# Shaping a minibinder against a spore coat protein

The starting design is a helical minibinder of 91 residues, set against the helices of a spore coat protein from a Mollicutes bacterium.

Target sequence: MDKVPEMISSKDLDYLKDMLNWNLIANKKANHYLQHIQDEDVSSLITQVSQMHKKHYNMILNILQGGQNGQ

Starting design: SREEKIEELKKELIRALRSDDPDSIEKAMRVFKRLIAVVKEEEFLDVLAQIANNLSPLALIKFEYVIFSVADYSEGEVLGINRIFVEASKN

This is the structural model for those sequences.
């Protein structure tokens, strides 16, 4: 079950582009919300959410640029 | 039974999220809509966690997109979903 992604269909390409943009926006929204959050536990969670969406953005970008990040 | 249907739909959803087929994300959306229609409100976050903890990084990204594409959620639900995905992304 450990297969790497193979060729990207045009429909999956469109979804990947949408997911790329969605993760960028989610990262920016999380960073904005942090300016208004006082609860330390919630703030810590939203920081991790921001970092996760930045990570996911980069992962999707690598897929769109050639799949496996050049090995 | 309802429990059997939930388990069947969870497996079908995981299979779709793991698939590289051209329509895998659209199928995942359809399956997820069916799943949330049978899951009780108090079971929702637990069911999401069970699925998320069994996904590769790419499938996890697809799952989060599917969840937020299909429905709108309360503030509490959004925080719970975010917590699930943060924890799953560490594995």
């Amino acid at each position: 079950m450990d297969k790497v992604p193979e060729m990207i269909s045009s429909k999956d390409l469109d979804y990947l582009k949408d997911m790329l943009n969605w993760n960028l926006i989610a990262n920016k929204k999380a960073n904005h919300y942090l300016q208004h959050i006082q609860d330390e536990d919630v703030s810590s969670l939203i920081t991790q959410v921001s970092q996760m969406h930045k990570k996911h953005y980069n992962m999707i970008l690598n897929i769109l640029q050639g799949g496996q990040n050049g090995q | 039974s309802r429990e059997e249907k939930i388990e069947e739909l969870k497996k079908e959803l995981i299979r779709a999220l793991r698939s590289d087929d051209p329509d895998s994300i659209e199928k995942a959306m359809r399956v997820f809509k069916r799943l949330i229609a049978v899951v009780k409100e108090e079971e929702f976050l637990d069911v999401l966690a069970q699925i998320a903890n069994n996904l590769s990084p790419l499938a996890l990204i697809k799952f989060e997109y599917v969840i937020f594409s299909v429905a709108d959620y309360s503030e509490g639900e959004v925080l719970g979903i975010n917590r699930i995905f943060v924890e799953a992304s560490k594995n």

The binder's second helix and the loop before it lie by the target's Lys11, Tyr15 and Met19. Its fourth helix covers the target's Trp22 and residues from His53 to Ile63, while its fifth runs along the target from Leu45 to Lys55. None of these binders has been made or tested, so all structures and binding effects are predictions.

Every swap is in the binder, and each design is built from and compared with the running best, initially the starting design.

## Y65L/N82H/R83S

What happens with one swap in the fourth helix and two in the fifth?

Result: Predicted binding is weaker, and the design has no reliable placement. The binder's Tyr65 originally lies against the target's Tyr15, Asp18, Met19 and Trp22, while Asn82 and Arg83 meet the target's Val49 and Leu45. Leucine and serine may cover too little of these surfaces, though no single swap can be blamed.

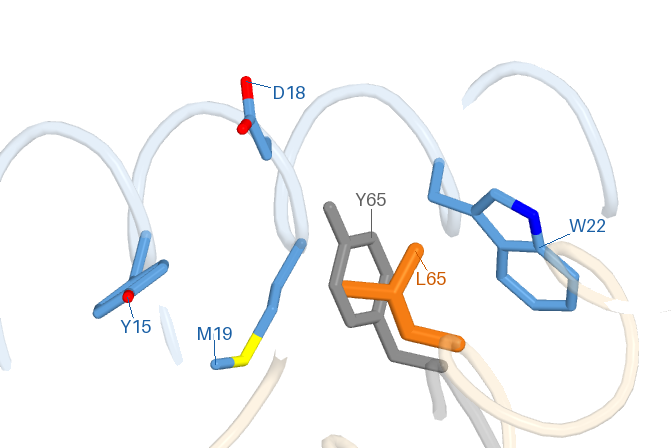
Y65L by the target's Tyr15, Asp18, Met19 and Trp22, with the old side chain gray, the new one orange and target residues blue. Only one of the repeated predictions is pictured each time, with dashes for its possible hydrogen bonds; only those that persist from model to model count as bonds in the text.

## P22I/M29F/I61G

How do two larger side chains fare alongside a glycine?

Result: The modelled interaction gets weaker, with no trustworthy pose. The binder's Pro22 and Met29 only graze the target to begin with, but Ile61 nestles against the target's His56, Met59 and Ile60. Glycine removes that side chain and tends to loosen helices, making it a plausible cause.

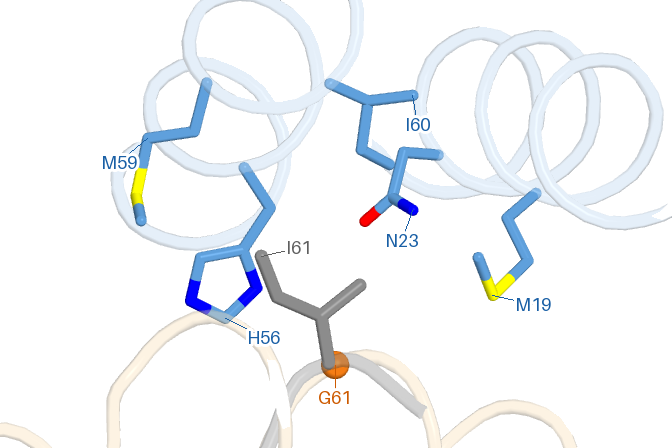
I61G, laid onto the earlier pose, near the target's His56, Met59 and Ile60.

## E64H/F85P

What do histidine and proline do within the binder's helices?

Result: They weaken predicted binding and leave the pose uncertain. In the running best, Glu64 touches the target's Trp22 and hydrogen-bonds to its His53, and Phe85 rests on its Met52. Proline lacks a backbone amide hydrogen and could disrupt the fifth helix, although histidine may contribute too.

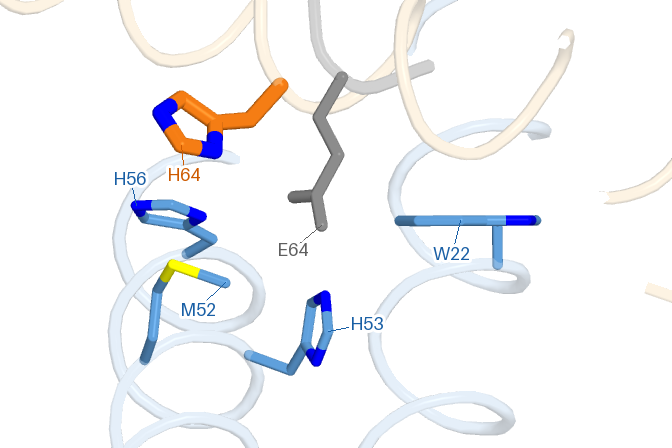
E64H, laid onto the earlier pose, near the target's Trp22, Met52, His53 and His56.

## I25K/L58I/S89L

What follows from one swap in each of three helices?

Result: Weaker binding is predicted, without a dependable pose. Lysine puts a charge where the binder's Ile25 meets the target's Tyr15 and Met19, a possible mismatch. The other swaps reshape Leu58, against the target's Ile63, and enlarge Ser89, by its Met52 and Lys55. Their effects cannot be separated.

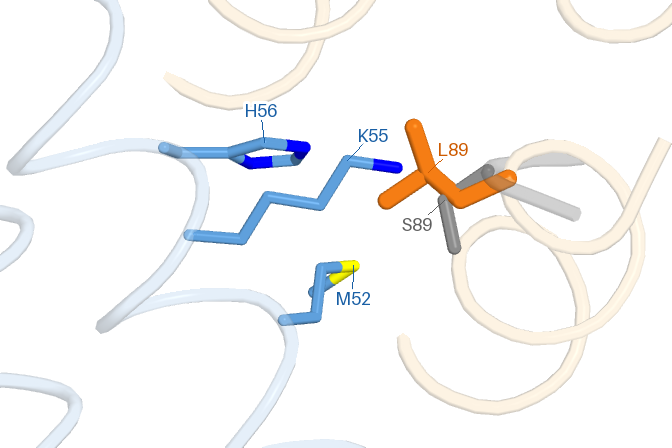
S89L, laid onto the earlier pose, near the target's Met52, Lys55 and His56.

## E64L/F68W

How does the fourth helix take leucine and tryptophan together?

Result: The modelled interaction gets weaker, and the binder's position is unresolved. Both original residues, Glu64 and Phe68, touch the target's Trp22. Leucine cannot make glutamate's hydrogen bond to the target's His53, and tryptophan may crowd the site.

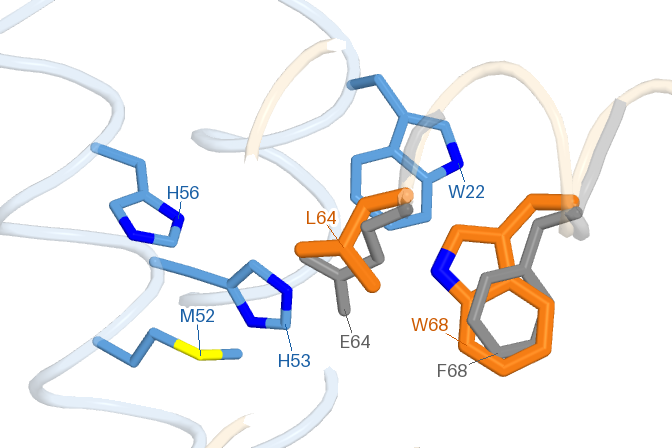
E64L/F68W, laid onto the earlier pose, near the target's Trp22, Met52, His53 and His56.

## F85W

What does a larger aromatic ring do in the fifth helix?

Result: Predicted binding is much stronger, and this design becomes the running best. Like phenylalanine, Trp85 rests on the target's Met52. Its broader ring probably covers that flexible, sulfur-containing side chain more fully. The gain comes even though the binder's Ile25 leaves the target's Met19, and Glu64 loses its hydrogen bond to the target's His53.

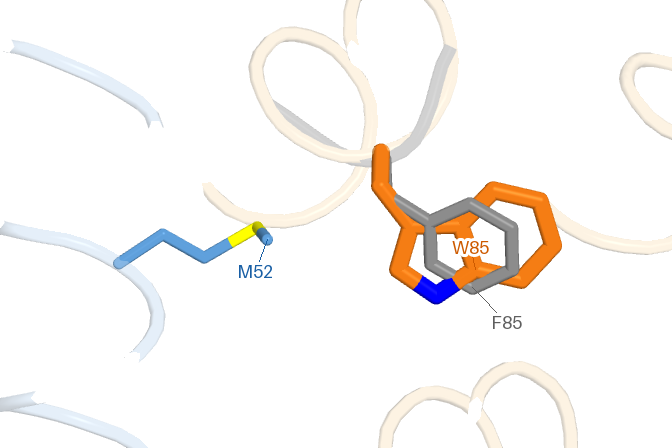
F85W beside the target's Met52.

## L58M/F68V/R83F

What happens when three positions receive new nonpolar side chains?

Result: The modelled interaction gets much weaker, with no credible pose. The binder's Leu58, Phe68 and Arg83 previously meet the target's Ile63, Trp22 and Leu45, respectively. Valine may be too short to replace a ring against Trp22, but the other swaps could share the cost.

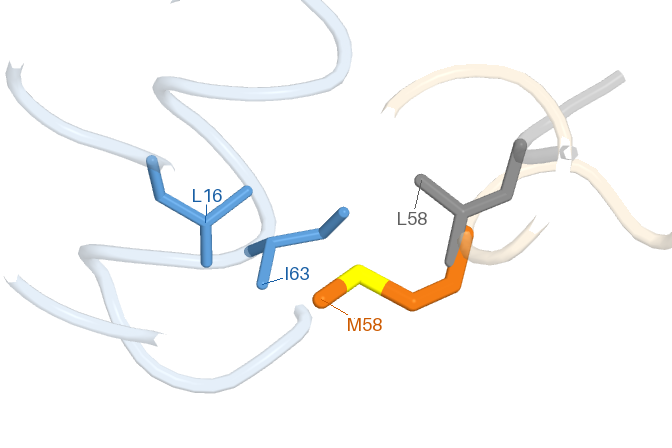
L58M near the target's Leu16 and Ile63.

## D21S/I25V/M29Q

How does the binder respond to swaps in and just before its second helix?

Result: Predicted binding is far weaker, and the placement is doubtful. The binder's Asp21 only brushes the target's Asp12; Ile25 leans on the target's Tyr15, which Met29 skims. Smaller valine and polar glutamine may leave that ring with too little nonpolar cover.

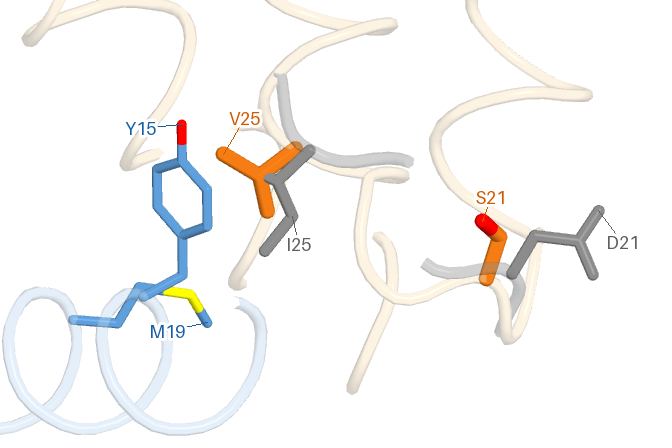
I25V/D21S, laid onto the earlier pose, with the target's Tyr15 and Met19.

## M29F/E64Q

What comes of adding a ring and removing a negative charge?

Result: The modelled interaction gets stronger, making this the running best. Phe29 settles against the target's Tyr15, which methionine hardly reached, and Gln64 keeps glutamate's contact with the target's Trp22. By the target's Lys11, the binder's Glu26 gains contact while Asp23 loses its salt bridge.

The pairing of aromatic rings is a plausible benefit, but neither swap is tested alone. M29F also appeared in the weaker design containing I61G, so it guarantees nothing.

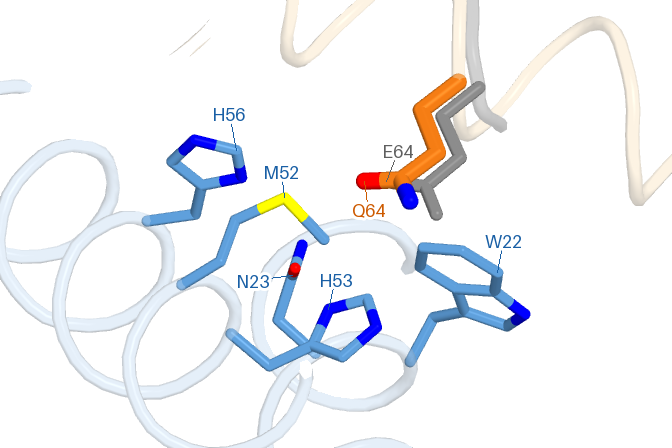
E64Q near the target's Trp22, Asn23, Met52, His53 and His56.

## E26D/S56G/F68E

How do a shorter acid, a loop glycine and an added acid combine?

Result: Predicted binding is weaker. Asp26 keeps the salt bridge to the target's Lys11 and adds a hydrogen bond to its Tyr15. Binder position 56 has no lasting target contact either way.

Glu68 still touches the target's Trp22, but the binder's Tyr65 no longer does. Gln64 gains contact with the target's Met52 and a hydrogen bond to its His56. Thinner aromatic cover on Trp22 may outweigh these additions.

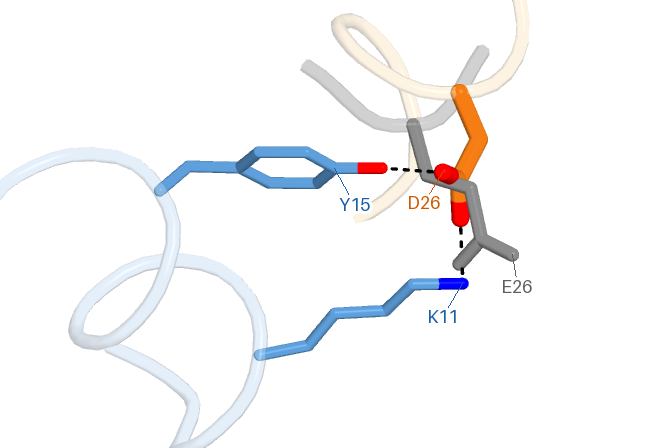
E26D beside the target's Lys11 and Tyr15.

## D21E/P57A/N82Q

What do two lengthened polar side chains and a replaced proline bring?

Result: Stronger binding is predicted, and all three swaps join the running best. Gln82 keeps asparagine's contact with the target's Val49 and adds a hydrogen bond to its His53, probably through its extra reach. The binder's Glu75 also gains a hydrogen bond, to the target's Tyr33.

In the loops, Glu21 remains at the fringe of the target's Asp12, and Ala57 largely gives up proline's contact with its Met59. Gln82 offers the clearest explanation, but the credit belongs to the set.

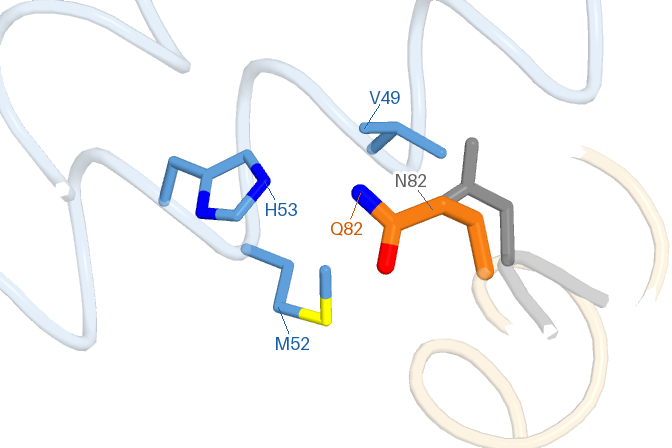
N82Q near the target's Val49, Met52 and His53.

## E26D

What does shortening this acid do by itself?

Result: Predicted binding is essentially unchanged, so the running best stays. Glu26 now simply touches the target's Lys11, whereas Asp26 forms a salt bridge with it and hydrogen-bonds to the target's Tyr15. The binder's Asp23 loses a hydrogen bond to the target's Ser9, perhaps offsetting this. The earlier loss with E26D/S56G/F68E therefore more likely came from the other swaps.

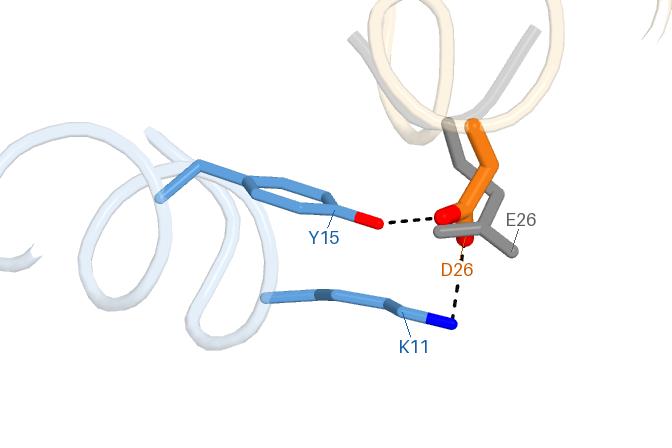
E26D with the target's Lys11 and Tyr15.

## I61F/F68R/S89T

How does the design take a new ring, a positive charge and a threonine?

Result: The modelled interaction gets much weaker, and no reliable pose emerges. Phenylalanine may not fit where Ile61 sits against the target's His56, Met59 and Ile60. Arginine removes the ring facing the target's Trp22, and threonine adds a branch by its Met52 and Lys55. Any of these could matter.

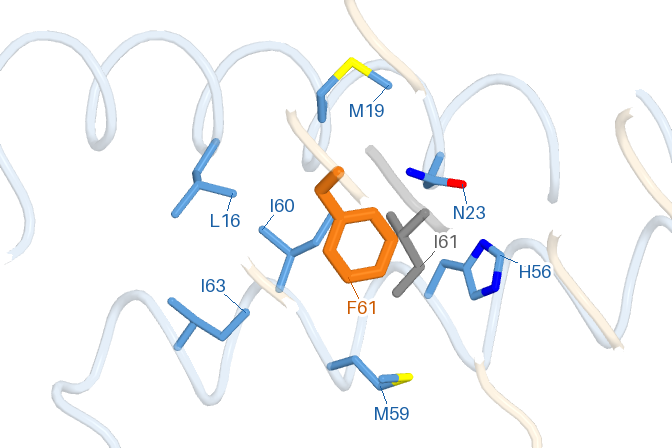
I61F near the target's Met19, His56, Met59, Ile60 and Ile63.

## Q64T

What happens when this polar side chain becomes shorter and branched?

Result: Predicted binding is much weaker. Thr64 still touches the target's Trp22, and other contacts even appear, including a hydrogen bond from the binder's Tyr65 to the target's Asp18. The distant Asp23 loses its hydrogen bonds to the target's Ser9 and Asp12.

These shifts do not readily explain so large a drop. Threonine may fill the space less well than glutamine, and it is generally less suited to helices.

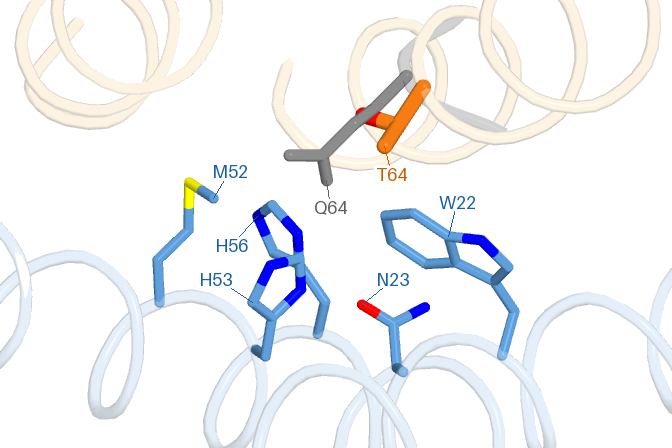
Q64T near the target's Trp22, Asn23, Met52, His53 and His56.

## I25M

How does a flexible nonpolar side chain compare with a branched one?

Result: The modelled interaction stays about the same, and the swap is not kept. Methionine, like isoleucine, lies against the target's Tyr15, suggesting that either gives adequate cover. The binder's Asp23 trades its contacts with the target's Ser9 and Asp12 for a salt bridge with its Lys11.

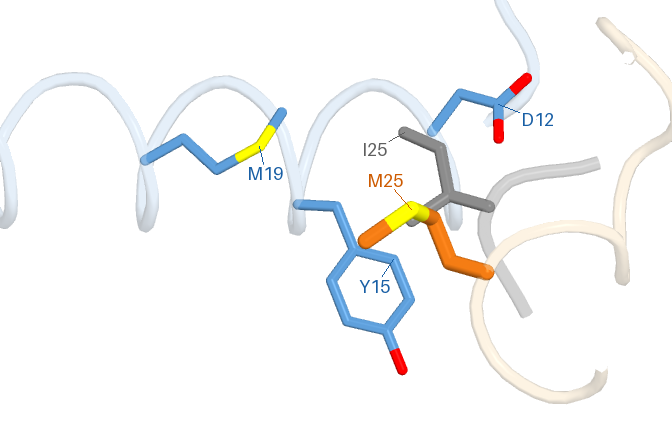
I25M near the target's Asp12, Tyr15 and Met19.

## D23A/F68M/R83W

What follows from removing two charges and exchanging a ring for methionine?

Result: Much weaker binding is predicted. Ala23 loses aspartate's hydrogen bonds to the target's Ser9 and Asp12, though it also ends the close approach of like charges at Asp12. Met68 and Trp83 still reach the target's Trp22 and Leu45.

The binder's Tyr65 gains a hydrogen bond to the target's Asp18 but leaves Trp22. The links from the binder's Phe29 and Glu75 to the target's Tyr15 and Tyr33 vanish too, suggesting a poorer overall fit.

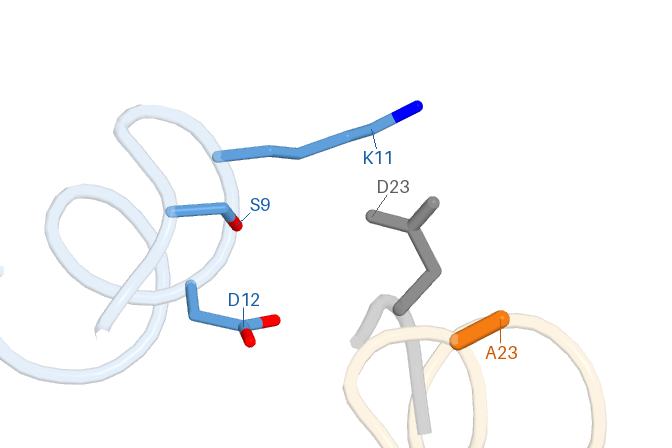
D23A near the target's Ser9, Lys11 and Asp12.

## I25H/Q64V/V86N

What happens when two nonpolar positions turn polar and a polar one turns nonpolar?

Result: The modelled interaction gets far weaker, leaving the pose uncertain. Histidine and asparagine replace nonpolar contacts with the target's Tyr15 and with its Gln48 and Val49, respectively. Val64, where glutamine faced the target's Trp22, is short and branched like threonine and may share its drawback.

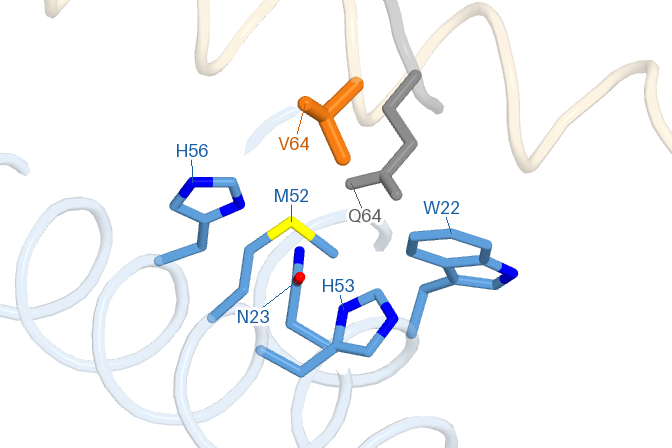
Q64V, laid onto the earlier pose, near the target's Trp22, Asn23, Met52, His53 and His56.

## What this target wants from a binder

The best design overall carries D21E/M29F/P57A/E64Q/N82Q/F85W. Its predicted binding is much stronger than the starting design's, and its interface is modelled with confidence.

Final design: SREEKIEELKKELIRALRSDEPDSIEKAFRVFKRLIAVVKEEEFLDVLAQIANNLSALALIKFQYVIFSVADYSEGEVLGIQRIWVEASKN

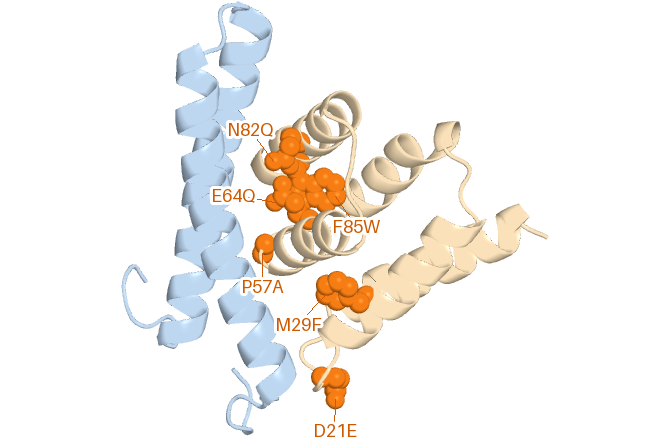
The final complex, with the target pale blue, the binder pale orange and side chains that differ from the start as orange spheres.

The predictions most clearly favor tryptophan at binder position 85, against the target's Met52, and glutamine over threonine at 64, beside its Trp22. On evidence from combined swaps, they also favor Phe29 against the target's Tyr15 and Gln82 within reach of its His53. Position 25 accepts isoleucine or methionine, and position 26 either acid.

The predictions further favor keeping the binder's Tyr65 and Phe68 around the target's Trp22, its Leu58 and Ile61 against the patch from His56 to Ile63, and its Arg83, Val86 and Ser89 along the stretch from Leu45 to Lys55. Asp23 supplies hydrogen bonds at the edge. These positions were changed only in combinations, so their individual importance is less certain.

The swaps to avoid, on these predictions, include short branched residues at 64 and, more tentatively, glycine or proline within the contacting helices and polar replacements for nonpolar contacts. Extra hydrogen bonds alone do not ensure stronger predicted binding.